Side-chain changes in a minibinder against a phage head-tail adapter protein

The target, a phage head-tail adapter protein: MPSVKISDEILDEFKEYTKISHDTEDEHLLRVLNMSYENLETRFGAFDINSNLNGKNLVFARARYDYEDLLEFFNDNYQDDLLHFGFLTLRERDVNEK

The starting binder, a helical miniprotein of 80 residues: SPIRERVRQGKQEAVRQIREAKAAGLSKDALYDKAQDLAYGFFSRVDKHPIWGRLFKALSQREQNELATDFVKALFAAIN

Predicted starting complex, target first:
């Protein structure tokens, strides 16, 4: 389970990101978002989607790929962004643990 | 494993460059930025290499993450 609950506000932002204008799939979109967030926290450690903009962007990108049935392409297409996010997360941890 | 040895050699070279930059007087913020550039540049070149890229992708995702994490932690240790 993600460290922070995905809010209705985050769902609305994701729908704007994907250009979905209806409410008929909200439960499905929430599941896809939660799976994306959990996946990224498993790989990189916990982060707050509400305050970590790089993390939020990656959660949205992965969720979009999953929703569009393109998930098998996500890691290759976002490898540089994922590596960059990992470095920022480790840098933040290293600074705070002094 | 040849890919693990290649990553280890890249790590040693990146650490050397951090130590050189530290001795040249770069601030800690600049050293962290340089470490990010060195690690990102190295793994980008591995990914694009016709042999090393294939060997790296053959590792499990967990092993890939472990190698990248170890690489970055060694650079941070050299900064501090």
């Amino acid at each position: 389970m993600p460290s922070v609950k995905i809010s209705d506000e985050i769902l609305d932002e994701f729908k704007e990101y994907t250009k979905i204008s209806h409410d008929t799939e909200d439960e499905h979109l929430l599941r896809v978002l939660n799976m994306s967030y959990e996946n990224l926290e498993t790989r990189f450690g916990a982060f707050d989607i509400n305050s970590n903009l790089n993390g939020k962007n990656l959660v949205f990108a992965r969720a979009r790929y999953d929703y569009e049935d393109l998930l098998e392409f996500f890691n290759d297409n976002y490898q540089d962004d994922l590596l960059h996010f990992g470095f920022l997360t480790l840098r933040e941890r290293d600074v705070n643990e002094k | 494993s040849p890919i693990r040895e290649r990553v280890r050699q890249g790590k040693q070279e990146a650490v050397r460059q951090i130590r050189e930059a530290k001795a040249a007087g770069l601030s800690k913020d600049a050293l962290y930025d340089k470490a990010q550039d060195l690690a990102y540049g190295f793994f980008s070149r591995v990914d694009k290499h016709p042999i090393w890229g294939r060997l790296f992708k053959a590792l499990s995702q967990r092993e890939q993450n472990e190698l990248a994490t170890d690489f970055v932690k060694a650079l941070f240790a050299a900064i501090n």

The site lies mostly along a helical stretch near the target's C-terminal end. It begins with the polar residues N75, D76, Q79 and D80, continues through a largely hydrophobic middle of L83, H84, G86, F87, L88 and L90, and ends with R91, D94, V95 and the loop residue K98. The target's R43 joins it from an earlier helix.

All structures and shifts in binding described here come from computation, not from experiment. Each mutant is made from the best design so far, called the reference, and is compared with it. The starting binder is the first reference.

1. The first mutant changes A to G at position 39, in the binder's second helix, and predicted affinity is lower. Neither this mutant nor the starting binder can be placed reliably on the target, so there are no contacts to explain the difference. Glycine generally makes a helix less stable, which may be the cost here. A39 stays.

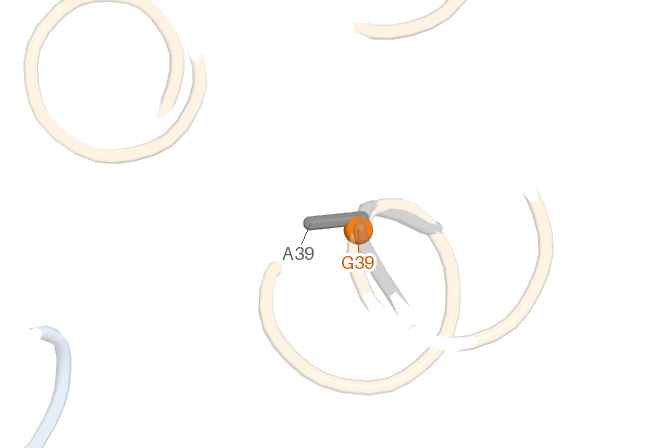
A to G at position 39, with the old binder laid onto the new pose, the old side chain gray and the new residue orange; target residues, blue in close-ups, are too distant to be drawn here. Only one of the repeated predictions is pictured each time, with dashes for its possible hydrogen bonds; the text goes by what most predictions agree on, which may be fewer bonds.

2. Changing Y to M at position 40, the next residue along, makes the modelled interaction stronger. With tyrosine the binder has no well-defined placement, whereas now it settles with M40 against the target's D80, L83 and H84. A plausible reading is that this spot accepts a flexible aliphatic chain more easily than a broad, rigid ring. The mutant becomes the reference.

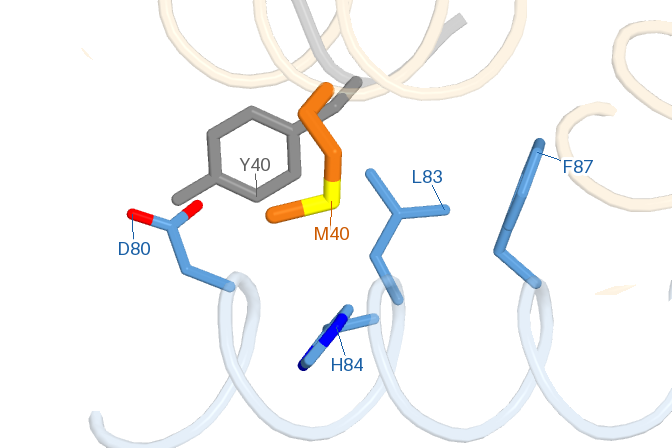
Y to M at position 40, with the target's D80, L83, H84 and F87.

3. Farther along helix 2, the change is D to Q at position 47. Predicted affinity is higher. The aspartate simply rests against the target's Q79, while the glutamine keeps that contact and also forms a hydrogen bond to it. Elsewhere, the binder's Y32 comes into contact with the target's D94. The longer amide probably reaches its partner more easily, and removing a negative charge near the target's D80 may help too. Q47 is carried forward.

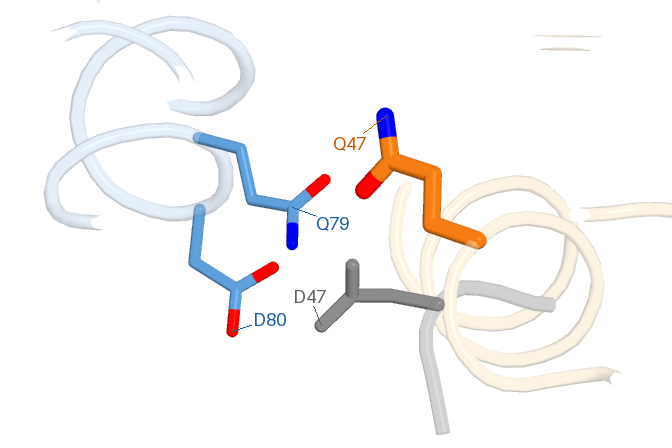
D to Q at position 47, shown with Q79 and D80 of the target.

4. This mutant combines M to V at position 40 with N to D at position 65, in helix 4, and the modelled interaction gets stronger. Valine touches the target's L83 and H84, just as methionine does in the reference. N65 only grazes the target's R43 and F44, but D65 forms a salt bridge with that arginine. Other polar links appear as well: binder Y32 hydrogen-bonds to target K98 while losing its packing against D94, and binder S44 and K48 engage target D80 through a hydrogen bond and a salt bridge, respectively. The charge pair at position 65 is an attractive explanation, but the effects of the two changes cannot be separated. Both enter the reference.

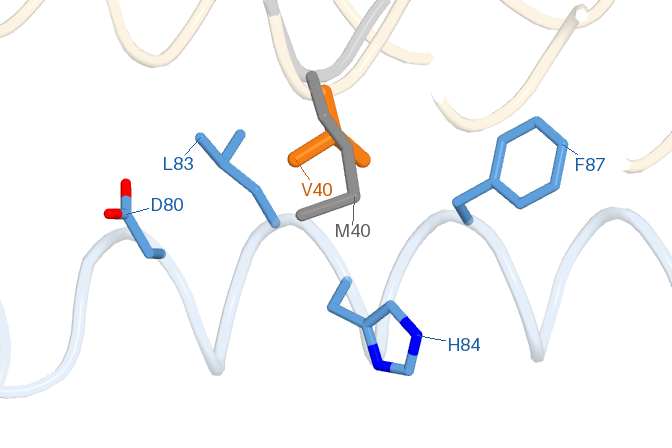
M to V at position 40, with target residues D80, L83, H84 and F87.

5. With Y to W at position 32 and V to A at position 40, both in helix 2, predicted affinity is much lower. In the reference, Y32 lies against the target's R91 and V95 and hydrogen-bonds to D94 and K98, while V40 covers the target's L83 and H84. The mutant has no dependable binding geometry. Tryptophan is bulkier than tyrosine and lacks its hydroxyl, and alanine offers less hydrophobic surface than valine, so either change or both could be responsible. Neither is kept.

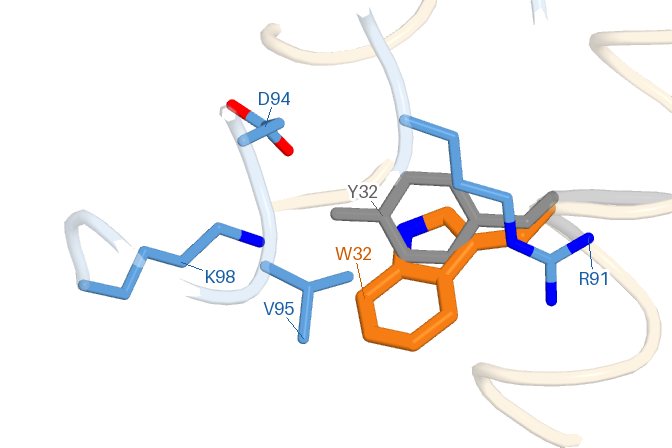
Y to W at position 32, with the mutant laid onto the earlier design's pose beside the target's R91, D94, V95 and K98.

6. In helix 4, V to L at position 72 makes the modelled interaction far weaker. Both side chains sit against the target's F87 and L90, so the local contacts alone do not explain the drop. The losses are elsewhere: binder A35 leaves target F87, and binder Y32 and N80 lose their hydrogen bonds to target K98, although Q47 regains a bond to target Q79 that had lapsed in the reference. Perhaps the longer leucine wedges the helices slightly apart. The reference keeps V72.

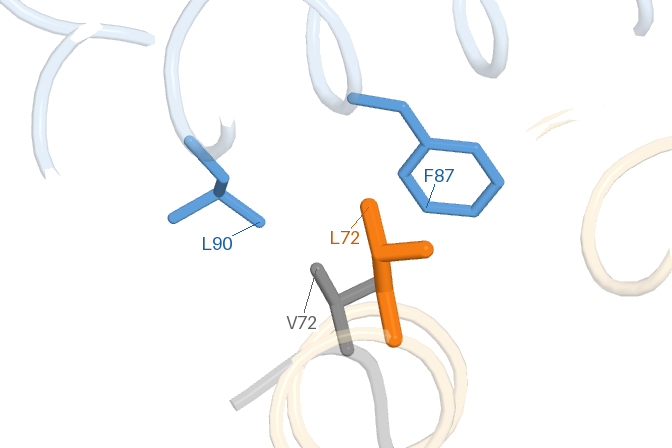
V to L at position 72, with the target's F87 and L90.

7. At the same place, the next mutant changes V to R at position 72. Predicted affinity is far lower. Where valine meets the target's F87 and L90, arginine meets G86 and F87. Helix 2 also adjusts its contacts: V40 trades target L83 for D80, Y32 gains target F87 but loses its bond to K98, S44 loses its bond to target D80, and the backbone of F43 bonds to target Q79. A long, charged side chain seems to fit poorly on this hydrophobic patch, and the new contacts evidently do not compensate. Valine stays.

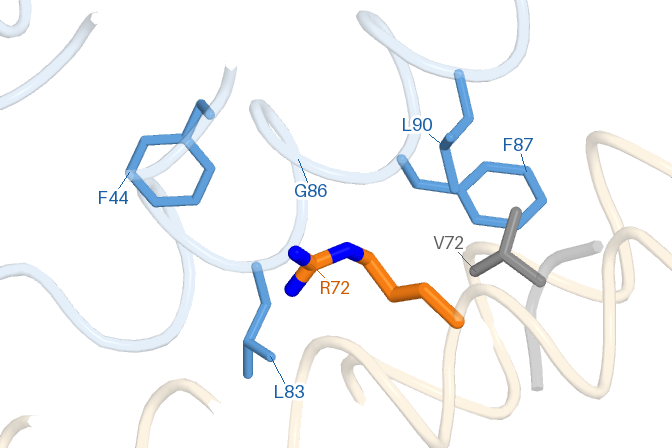
V to R at position 72, with F44, L83, G86, F87 and L90 of the target.

8. Back in helix 2, Q to F at position 36 leaves the modelled interaction much weaker. The glutamine hydrogen-bonds to the target's H84 and leans on F87. Phenylalanine touches both but cannot make the hydrogen bond. Farther away, binder Y32, K48 and T69 lose their links to target K98, D80 and L90, respectively. Despite its aromatic neighbours, this position appears to need a polar group for the histidine, or to lack room for a ring. Q36 is retained.

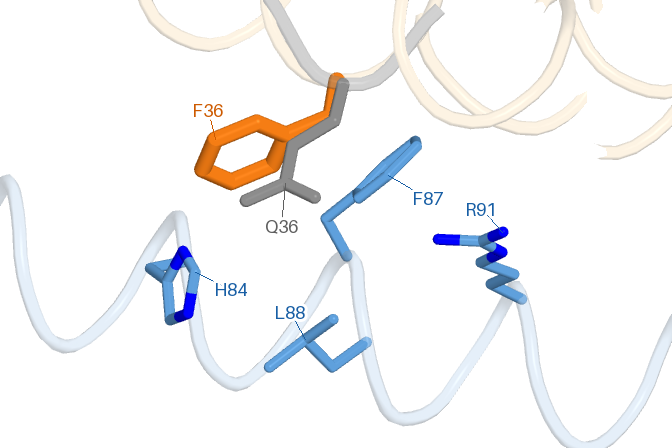
Q to F at position 36, with the target's H84, F87, L88 and R91.

9. The change is F to A at position 43 of the binder, also in helix 2, and predicted affinity falls steeply. The phenylalanine presses against the target's L83, and without it the binder no longer takes up a reliable position. The ring probably supplies hydrophobic bulk that a methyl group cannot replace, and it may also support the binder's own fold. A residue can evidently matter a great deal without having many partners across the interface. The reference is unchanged.

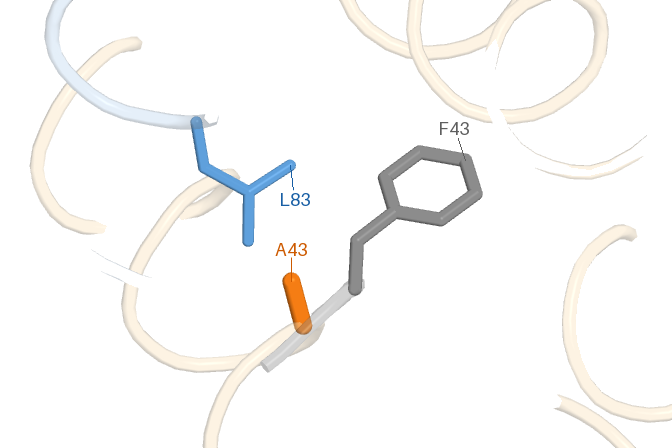
F to A at position 43, beside the target's L83.

10. Changing Y to S at position 32, this time with no second change, gives a much weaker modelled interaction. Tyrosine lays its ring along the target's R91 and V95 and hydrogen-bonds to D94 and K98, whereas the serine mutant cannot be placed with confidence. Serine keeps a hydroxyl, but presumably has neither the reach nor the surface to do the same job. Position 32 therefore matters in its own right, though this does not settle which change hurt mutant 5. Y32 remains.

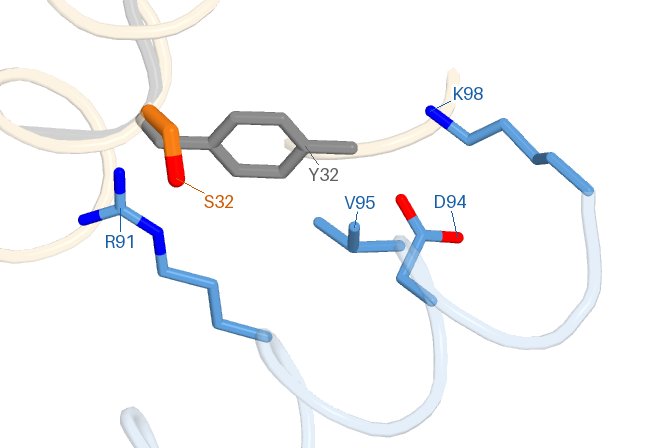
Y to S at position 32, with the mutant laid onto the earlier design's pose and the target's R91, D94, V95 and K98 drawn.

11. With K to P at position 48, late in helix 2, predicted affinity is lower. The lysine forms a salt bridge with the target's D80, while proline makes no lasting contact with the target. The neighbouring Q47 picks up its hydrogen bond to target Q79. The lost charge pair may account for the decline, but proline also lacks the backbone NH that a helix uses, so local distortion could contribute. The lysine is kept.

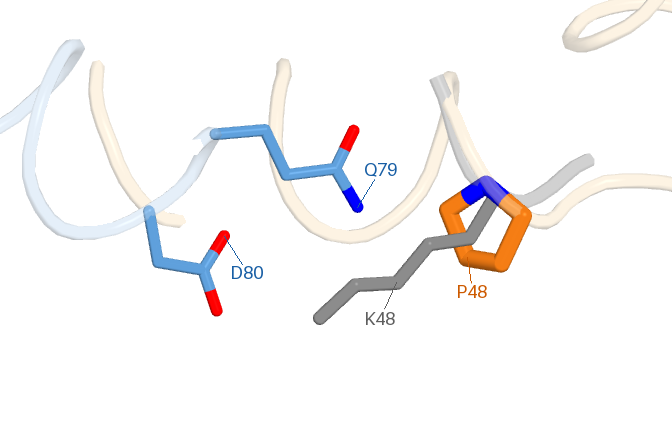
K to P at position 48, with target residues Q79 and D80.

12. One helical turn earlier, S to L at position 44 strengthens the modelled interaction. Serine hydrogen-bonds to the target's D80, whereas leucine spreads across Q79, D80 and L83. The salt bridge from binder K48 to target D80 disappears, as does the bond from binder Y32 to target K98. Covering the edge of the hydrophobic patch seems to be worth more than these polar links, which must compete with water. Their loss here also cautions against blaming them alone for earlier declines. L44 joins the reference.

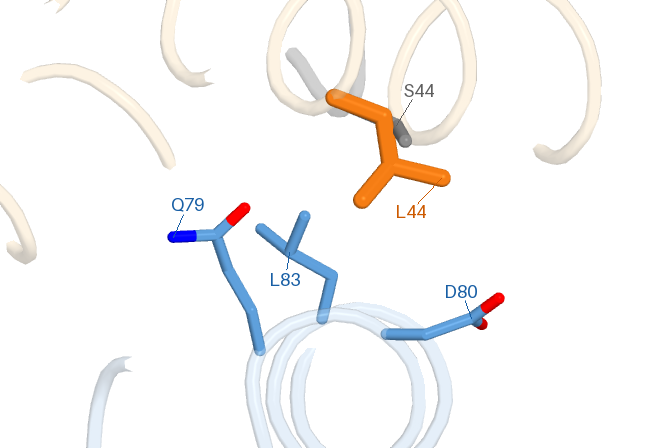
S to L at position 44, with the target's Q79, D80 and L83.

13. This mutant changes A to F at position 68, in helix 4, and its predicted affinity is higher. Alanine has no persistent contact with the target, but phenylalanine reaches the target's L83, G86 and F87. Because glycine has no side chain, G86 probably leaves a hollow between its larger neighbours that the ring can fill. Unlike the larger residues tried at position 72, this one adds bulk where the original side chain falls short of the target. F68 is carried forward.

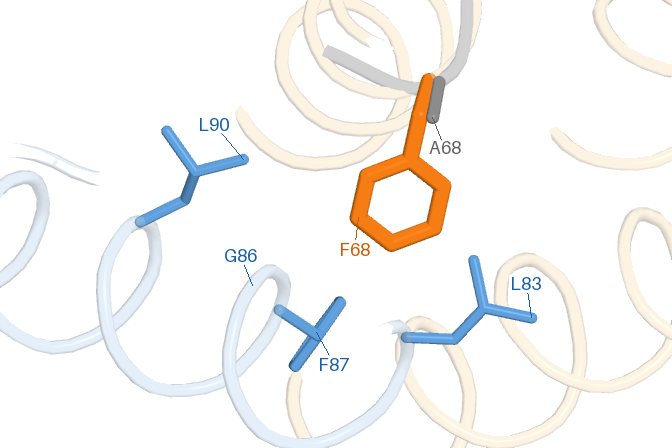
A to F at position 68, with L83, G86, F87 and L90 of the target.

14. Two changes in helix 4, Q to W at position 61 and F to H at position 76, together make the modelled interaction far weaker. Q61 touches the target's R43 and hydrogen-bonds to N75; tryptophan instead touches target L71, with a backbone hydrogen bond to N75. F76 contacts the target's F87, L90, R91 and D94; histidine keeps L90 and D94, bonding to the latter, but gives up F87 and R91. The whole binder shifts, bringing its A39 onto target F87 and its F43 onto target Q79, while Y32 leaves target V95 and L44 leaves target Q79 and D80. Reduced hydrophobic cover at position 76 and added bulk at position 61 are both plausible causes, and neither is tested alone. Both changes are dropped.

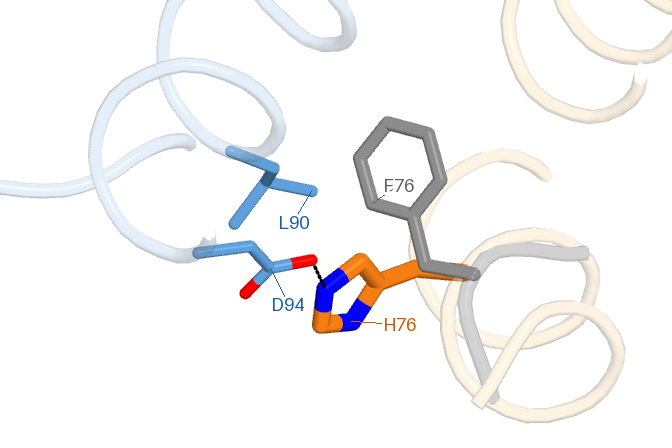
F to H at position 76, with the old binder laid onto the new pose and the target's L90 and D94 drawn.

15. In helix 2, Q to E at position 36 leaves predicted affinity about the same. Like glutamine, glutamate hydrogen-bonds to the target's H84 and rests against H84 and F87. Taken with the phenylalanine mutant, this suggests that shape and hydrogen bonding matter more here than charge. With no clear gain, the reference keeps Q36.

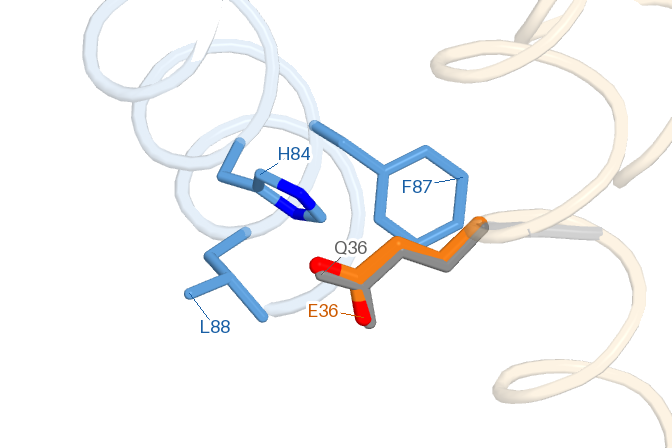
Q to E at position 36, with the target's H84, F87 and L88.

16. With V to Y at position 72, in helix 4, the modelled interaction gets much weaker. Valine nestles against the target's F87 and L90, but the tyrosine mutant finds no trustworthy placement. Leucine, arginine and tyrosine differ widely in chemistry, yet all are larger than valine and all sharply lower predicted affinity, so limited space is the simplest inference. V72 stays.

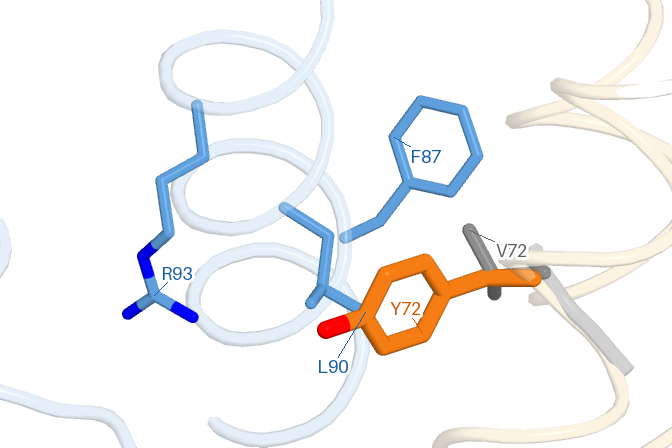
V to Y at position 72, with the mutant laid onto the earlier design's pose beside the target's F87, L90 and R93.

The best design overall is mutant 13: SPIRERVRQGKQEAVRQIREAKAAGLSKDALYDKAQDLAVGFFLRVQKHPIWGRLFKALSQREQDELFTDFVKALFAAIN

It differs from the start by Y to V at position 40, S to L at position 44, D to Q at position 47, N to D at position 65 and A to F at position 68. Its predicted affinity is far higher than that of the starting binder, and its interface is modelled with confidence.

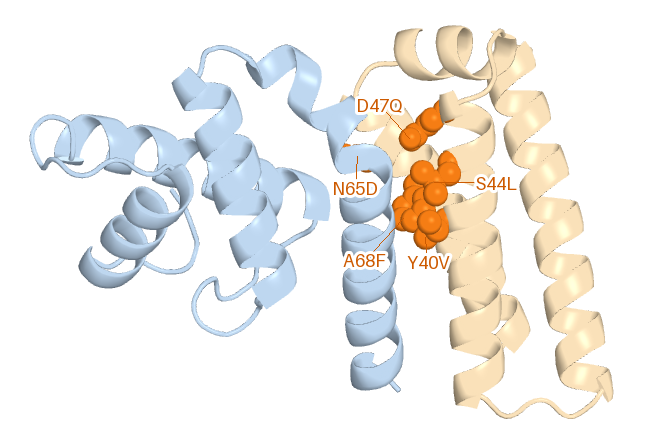
The whole final complex, with the target pale blue, the binder pale orange and the side chains that differ from the start as orange spheres.

For this target, the predictions favor a binder whose second and fourth helices cover the hydrophobic strip of L83, G86, F87 and L90 with side chains of well-matched size. On the binder, that means phenylalanine at positions 43 and 68, leucine at 44 and a compact valine at 72. A modest aliphatic residue at 40 and phenylalanine at 76 belong to the same surface, although the evidence for V40 and F76 comes from paired changes. Binder A35 and T69 complete it but are never varied.

Around that core, the predictions favor polar groups that can reach a partner. Tyrosine at binder position 32 spans the target's R91, D94 and V95, glutamine or glutamate at 36 bonds to target H84, and glutamine at 47 meets target Q79, though its hydrogen bond comes and goes. Aspartate at 65 pairs with target R43, with its own contribution unresolved. The final model also links binder D29 and D33 to target R91, binder K57 to target D76, binder Q61 to target N75 and binder N80 to target D94, none of them tested individually.

The changes to avoid, by these predictions, are enlarging position 72, cutting back the rings at 32 or 43, placing a large aromatic residue at 36 or 40, and putting glycine at 39 or proline at 48 into helix 2. Added hydrophobic bulk is favored where a small side chain leaves target surface uncovered, as appears to be the case at 44 and 68.